The target is the C-phycocyanin beta subunit from Synechococcus elongatus.

Target sequence: TFDAFTKVVAQADARGEFLSDAQLDALSRLVAEGNKRIDTVNRITGNASSIVANAARALFAEQPSLIAPGGNAYTNRRMAACLRDMEIILRYVTYAVFTGDASILDDRCLNGLRETYLALGVPGASVAEGVRKMKDAAVAIVSDRNGITQGDCSAIISELGSYFDKAAAAVA

Starting minibinder: MEKVVSKGEKSEEELNFVEDARELIEENKEGGIFFSVSTLRNAFEIMEPFYTEEDKEIIEELLEELQ

Computed backbone of the complex, before any changes:
Amino acid sequence: TFDAFTKVVAQADARGEFLSDAQLDALSRLVAEGNKRIDTVNRITGNASSIVANAARALFAEQPSLIAPGGNAYTNRRMAACLRDMEIILRYVTYAVFTGDASILDDRCLNGLRETYLALGVPGASVAEGVRKMKDAAVAIVSDRNGITQGDCSAIISELGSYFDKAAAAVA
Amino acid sequence: MEKVVSKGEKSEEELNFVEDARELIEENKEGGIFFSVSTLRNAFEIMEPFYTEEDKEIIEELLEELQ
């Protein structure tokens, strides 16, 4: 069901009118926006493993104590958990950019995450840096003109970056 | 922190990283934890500098068996 179409029809019906050019133009812009968001999510999702792994490698190159004996990412299990956490954050960022609304990212991913990391001894500032590295990679991928969506995506790309910034701030 | 096994029986059997990898893969198959194959492969690849050459070979064989 197209809820936005139903709402526009209800407006027109309330006045006894056919759908106006202005109403149809507004719906056309909404559909075009949706296509840009689908393309953005598709590009990120198709590269999610490399976004996560490359961000982690760069983080550990900068902070080698994390991966050395005694570090919070040392051992196969802890490394896998680190990568999974980063992937979860990335996945909720994609949900937020798809809907244009940070609430699912806030409520299902970020709420209480700093406190959880403090309790587990996970260094939140290091997680935040990993998130910023994922931001840089994701923005670079989406900024590449090889997608299916035409037109200016600068506003969506800026919005995408803001969701990564929110996540980094939440764990820092 | 994992304990360092400097002279114990674990060294003889042992490749601490190999047993850790086996246990992680088995626990994952049995549903105790959920890591994708991609996550496990990336984790083992990032940890590879800590493996001996023999560890690398064994862990690569374990990864091939995952699917």

All structures and binding outcomes here are computed predictions, not measurements.

## Variant 1: E45W+I46E

In the binder's third helix, Glu45 forms a salt bridge with target Arg57, while Ile46 rests against target Arg57, Phe60, Met79 and Leu83. Once E45W+I46E is in the sequence, predicted affinity is lower, so the starting design remains the parent sequence.

Trp45 leans on Arg57 and Glu46 takes over the salt bridge, but position 46 loses Phe60 and Leu83. A carboxylate probably suits that greasy patch poorly, though either substitution could be responsible.

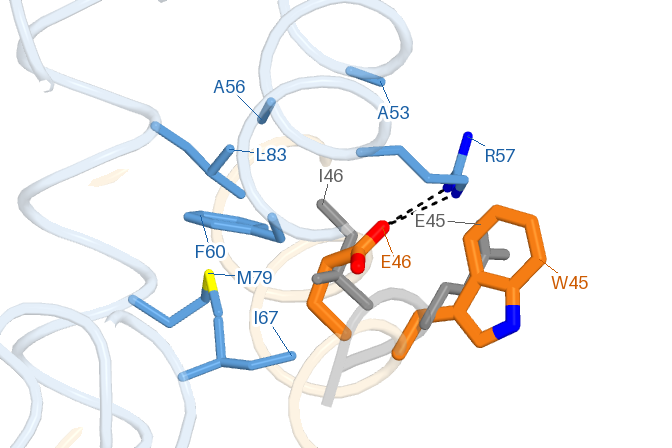
E45W+I46E near target Arg57, Phe60, Met79 and Leu83, with old side chains gray, new ones orange and target residues blue. Here and below, any dashes link polar atoms that lie close in one sampled model; the text counts only contacts that most of the models share.

## Variant 2: I46V+M47H

Next to binder Ile46, Met47 lies against target Ile67, Tyr74, Thr75 and Met79. With I46V+M47H, the binder is predicted to bind less readily.

The shorter Val46 keeps target Phe60 and Met79 but no longer reaches Arg57 or Leu83. His47 hydrogen-bonds to target Asn76 and the backbone of Ala73 and Tyr74, while losing Ile67. The added polar contacts apparently do not repay the lost hydrophobic packing.

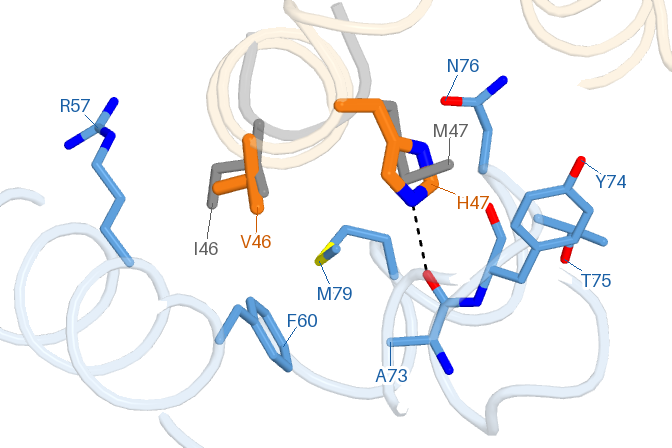
I46V+M47H with target Phe60, Tyr74, Asn76 and Met79.

## Variant 3: M1P+E2H

Binder Met1 and Glu2 sit in the N-terminal loop and make no lasting contact with the target. Swapping in M1P+E2H leaves a predicted binder about as good as the parent sequence, and the pair is not kept.

Pro1 meets target Thr116, and His2 contacts Ile88 and Cys109 and hydrogen-bonds to the Arg108 backbone. These gains may be offset by losses in the binder's third helix, including the hydrogen bond from Thr39 to target Glu87.

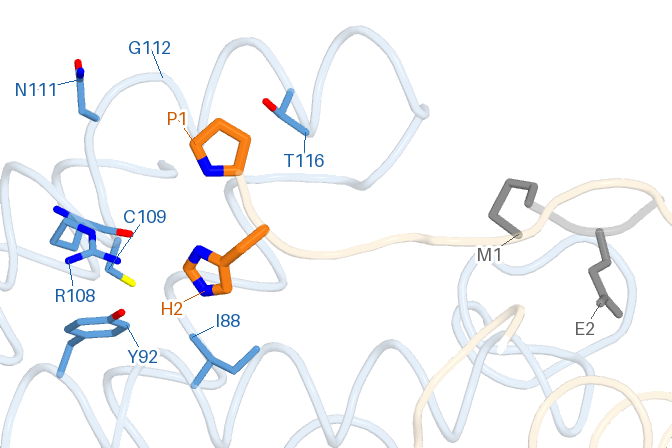
M1P+E2H near target Ile88, Arg108, Cys109 and Thr116, with the old binder laid onto the new pose.

## Variant 4: M1Q+A21S

Binder Met1 has no regular partner, and Ala21, in the second helix, only grazes target Asn76. With M1Q+A21S in place, computed affinity is lower.

Gln1 stays unengaged. Ser21 hydrogen-bonds to Asn76, but binder Phe17 and Asp20 each lose a backbone-mediated hydrogen bond with that residue. The new hydroxyl may disturb an arrangement that already serves Asn76 well.

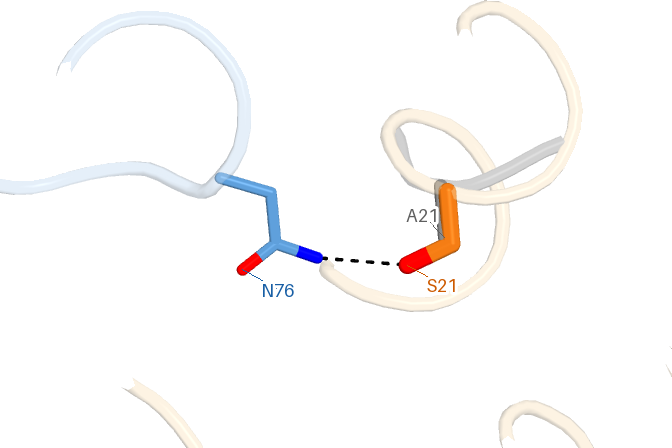
A21S beside target Asn76.

## Variant 5: T39F+A43Q

In the third helix, binder Thr39 touches target Ala80 and hydrogen-bonds to Glu87, while binder Ala43 nestles against target Met79 and Ala80. Carrying T39F+A43Q, the binder is expected to bind far less readily.

No reliable pose emerges, so there are no new contacts to read. Both substitutions add bulk where the helices approach closely, which suggests crowding.

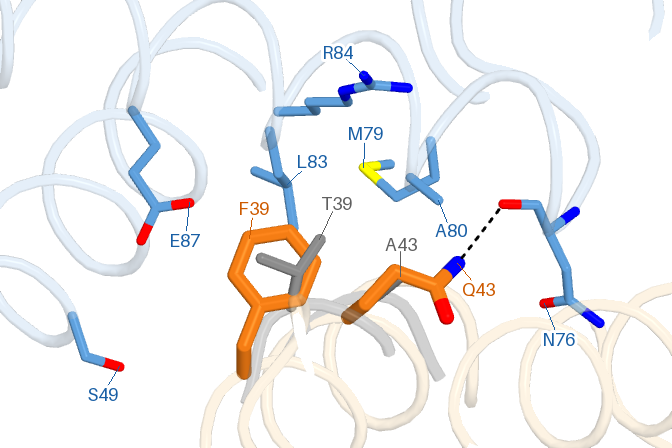
T39F+A43Q with target Met79, Ala80 and Glu87.

## Variant 6: A43L

This time only binder Ala43 changes, trading the methyl group facing target Met79 and Ala80 for a longer, branched side chain. Swapping in A43L gives a far weaker binder in the prediction.

Again the complex cannot be placed with confidence. Leucine is hydrophobic like its surroundings, so size is the likely problem: there seems to be room for little more than alanine.

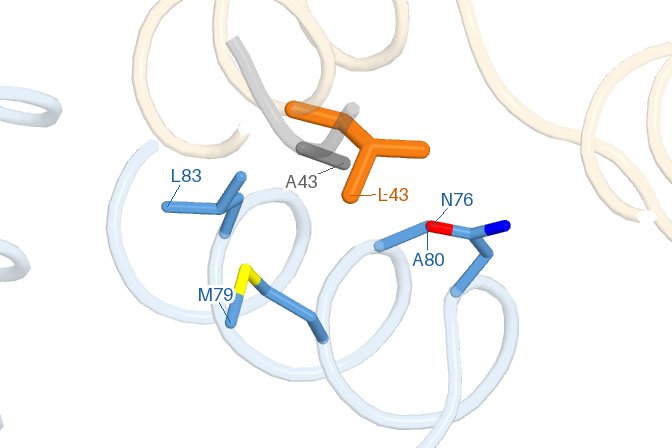
A43L among target Asn76, Met79, Ala80 and Leu83.

## Variant 7: D20Q+P49I

Binder Asp20, in the second helix, hydrogen-bonds to the side chain and backbone of target Asn76. Binder Pro49, in the third, has no consistent contact. Once D20Q+P49I is in, predicted affinity is slightly higher, and this becomes the parent sequence.

Gln20 keeps the backbone bond and lies against target Thr75 as well as Asn76, while Ile49 brushes target Ile67. The pose shifts, pairing binder Glu12 and Glu13 with target Arg77 and Arg78, respectively. Those salt bridges may help, as may removing a proline from a helix, but neither substitution is tested alone.

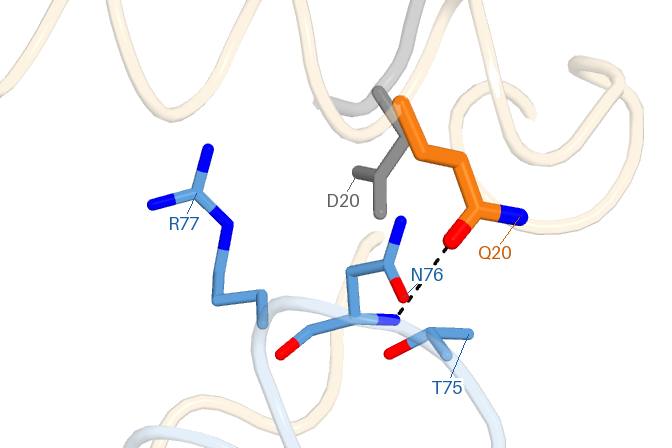
D20Q with target Thr75, Asn76 and Arg77.

## Variant 8: L24N+A43F

Binder Leu24, in the second helix, covers target Asn76 and Arg77, and binder Ala43 faces Met79 and Ala80. With L24N+A43F, the modelled binder engages the target far less readily.

There is no trustworthy pose. Given A43L, the phenyl ring could well explain the result by itself, so little can be concluded about Asn24.

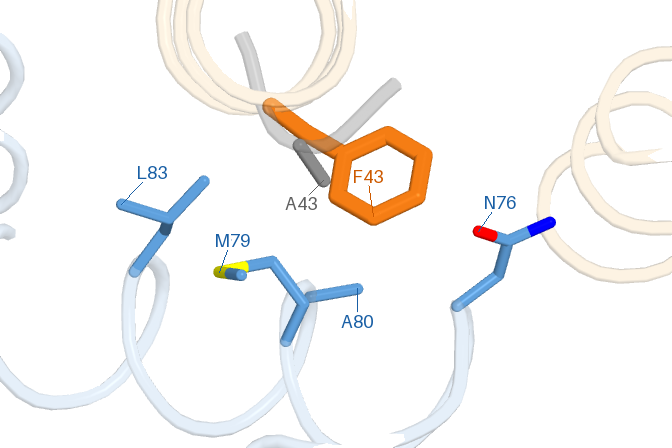
A43F with target Asn76, Met79, Ala80 and Leu83.

## Variant 9: L15I

Binder Leu15 sits in the loop before the second helix, without a persistent target contact. Swapping in L15I leaves predicted binding about equally good, and the parent sequence stands.

Ile15 is likewise unengaged. The salt bridges from binder Glu12 and Glu13 disappear, while binder Phe50 and Tyr51 gain packing against target Pro69 and Asn76. Either these changes balance or the bridges contribute little.

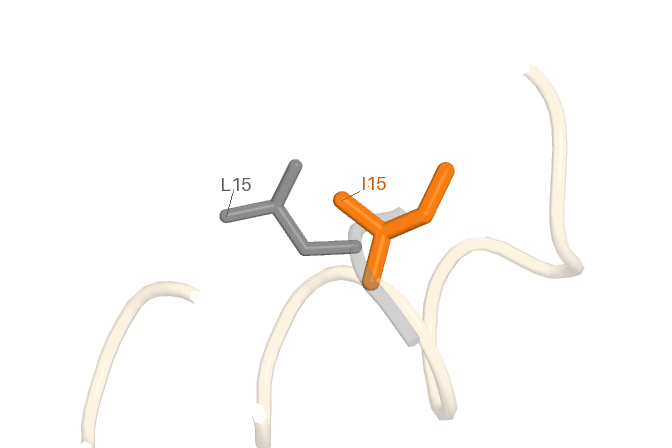
L15I, with the old binder laid onto the new pose and no target residue close enough to draw.

## Variant 10: Q20L+I33Y

Binder Gln20 contacts target Thr75 and bonds to the Asn76 backbone, while the binder's loop residue Ile33 just reaches target Arg77. Once Q20L+I33Y is in the sequence, computed affinity is far lower.

Leu20 hardly meets Asn76, Tyr33 finds no stable partner, and the salt bridges from binder Glu12 and Glu13 go. Variant 9 loses those bridges without a clear penalty, so I suspect leucine's inability to replace the glutamine hydrogen bond, though Tyr33 may contribute.

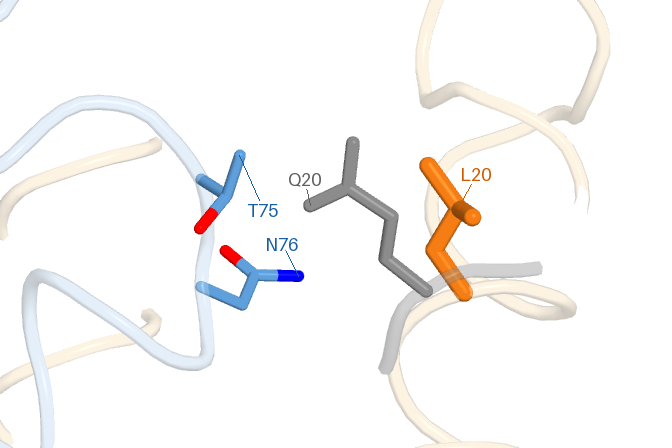
Q20L beside target Thr75 and Asn76.

## Variant 11: K3F

Lys3, in the binder's N-terminal loop, skims target Ile88 and Thr116. With K3F, the binder is predicted to bind more readily, and the substitution joins the parent sequence.

Phe3 settles against target Asp85, Ile88, Ile89, Cys109 and Leu113. This lone substitution earns the credit, probably because an aromatic ring buries that mostly nonpolar surface better than a charged lysine can.

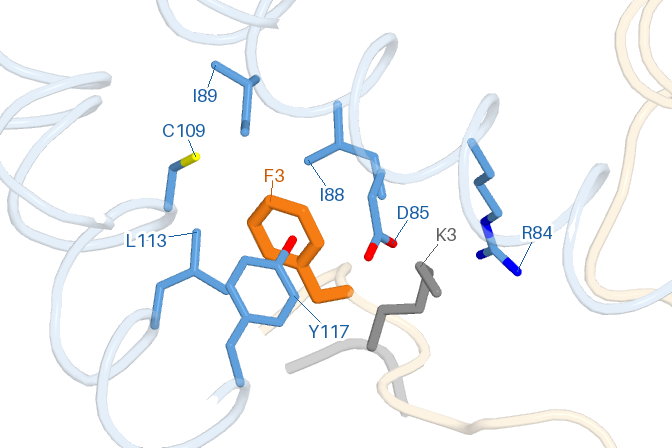
K3F with target Asp85, Ile88, Ile89, Cys109 and Leu113.

## Variant 12: G8D+E13Q

Binder Gly8, in a loop, makes a backbone hydrogen bond to target Arg78. Glu13, in the binder's first helix, forms a salt bridge with the same arginine and touches target Tyr74 and Thr75. Swapping in G8D+E13Q yields a weaker predicted binder.

Asp8 holds no steady contact, and Gln13 retains only Thr75. Binder Glu9 picks up a bridge to Arg78, but that seemingly fails to replace the original grip. Losing glycine's backbone freedom could also matter.

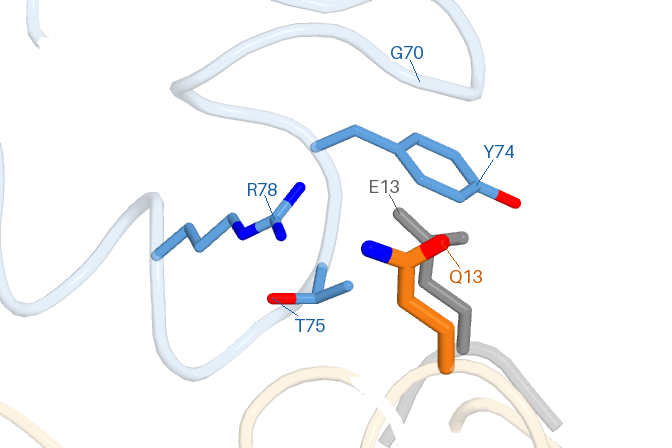
E13Q near target Tyr74, Thr75 and Arg78.

## Variant 13: F3W+F34D

Binder Phe3 occupies the patch around target Ile88, and the binder's loop residue Phe34 bonds through its backbone to target Arg84. With F3W+F34D in place, expected affinity is essentially unchanged, and neither is carried forward.

Trp3 lies on a different patch, including target Ala73, Ala81, Cys82, Leu120 and Val122, while binder Met1 moves onto target Asp85 and Leu113. Asp34 scarcely reaches Arg84. The N-terminus appears able to settle in more than one way.

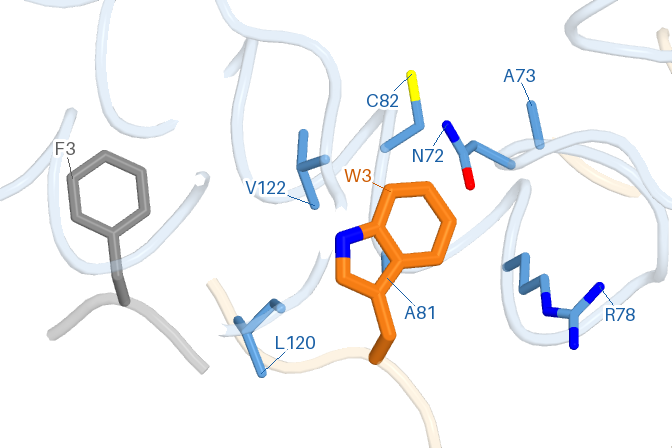
F3W near target Ala81, Cys82, Leu120 and Val122, with the old binder laid onto the new pose.

## Variant 14: F35L+E45D

The binder's loop residue Phe35 covers target Ala80, Ala81 and Arg84, while binder Glu45 now only grazes target Arg57. Carrying F35L+E45D, the binder is predicted to bind much as before, so the parent sequence stays.

Leu35 keeps Ala80 and Arg84, and Asp45 remains marginal. An aliphatic side chain seems adequate at position 35, although new packing by binder Met1 could mask a small cost.

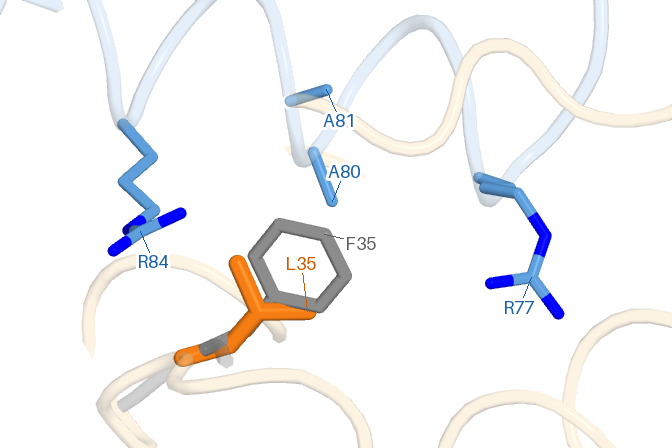
F35L with target Ala80, Ala81 and Arg84.

## Variant 15: E2N+F34E

In the current parent sequence, binder Glu2 forms a salt bridge with target Arg91, and binder Phe34 has its backbone bond to target Arg84. Swapping in E2N+F34E gives a slightly stronger predicted binder, and both substitutions are kept.

Asn2 has no lasting contact, but Glu34 bridges target Arg77 and Arg84. Glutamate's extra methylene plausibly provides reach that Asp34 lacks, although each comes with a different companion substitution.

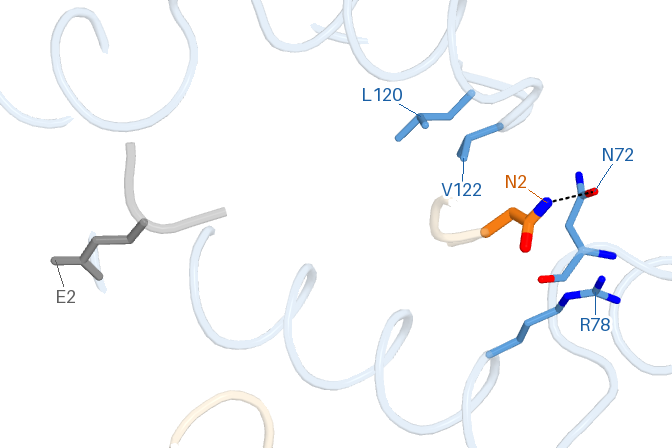
E2N with target Asn72, Arg78, Leu120 and Val122, the old binder laid onto the new pose.

## Variant 16: V5W+F17H

Binder Val5, in the N-terminal loop, lightly touches target Arg78. Phe17, in the binder's second helix, rests on target Tyr74 and bonds through its backbone to Asn76. Once V5W+F17H is in, predicted affinity is lower, and the pair is dropped.

Trp5 makes extensive contacts, including target Asn72, Cys82, Tyr117 and Val122. His17 keeps the backbone bond but loses Tyr74, and binder Glu34 loses its bridge to target Arg84. Those losses may outweigh whatever the tryptophan adds.

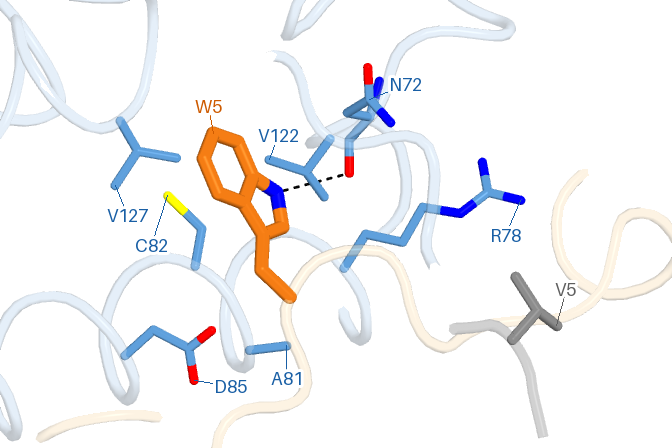
V5W near target Asn72, Cys82, Asp85 and Val122, with the old binder laid onto the new pose.

## What the target wants

The best design is variant 15, which carries E2N+K3F+D20Q+F34E+P49I and is predicted to bind far better than the start.

Final sequence: MNFVVSKGEKSEEELNFVEQARELIEENKEGGIEFSVSTLRNAFEIMEIFYTEEDKEIIEELLEELQ

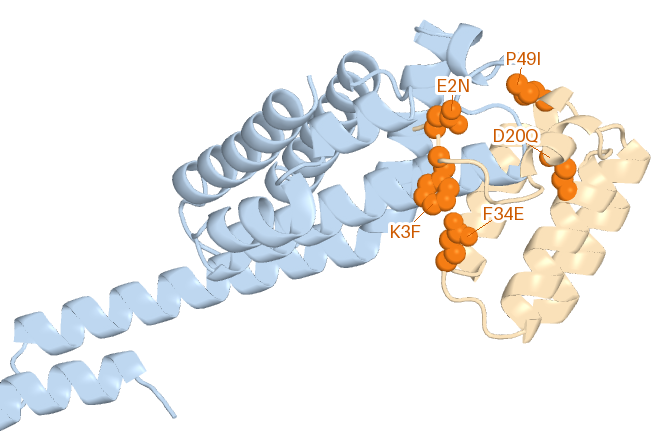
The final complex, with the target pale blue, the binder pale orange and side chains that differ from the start as orange spheres.

The predictions favor a snug hydrophobic face on the binder's third helix: tiny Ala43 against target Met79 and Ala80, Ile46 reaching target Leu83, and Met47 and Phe50 covering target Ile67 and Tyr74. Around target Asn76, they favor keeping binder Phe17 and Leu24, with a hydrogen-bonding side chain such as glutamine at position 20. Binder position 35 appears to accept phenylalanine or leucine.

Binder glutamates at 9, 12, 13, 27 and 34 complement target Arg77, Arg78 and Arg84. Phenylalanine is favored over lysine at binder position 3, although its placement is uncertain and it is not among the final model's confident contacts.

Above all, the predictions argue against bulk at binder position 43. Less directly, since the evidence comes from paired substitutions, they disfavor charging or shortening Ile46, making Met47 polar, and trading established contacts with target Tyr74, Asn76 and Arg78 for new ones elsewhere.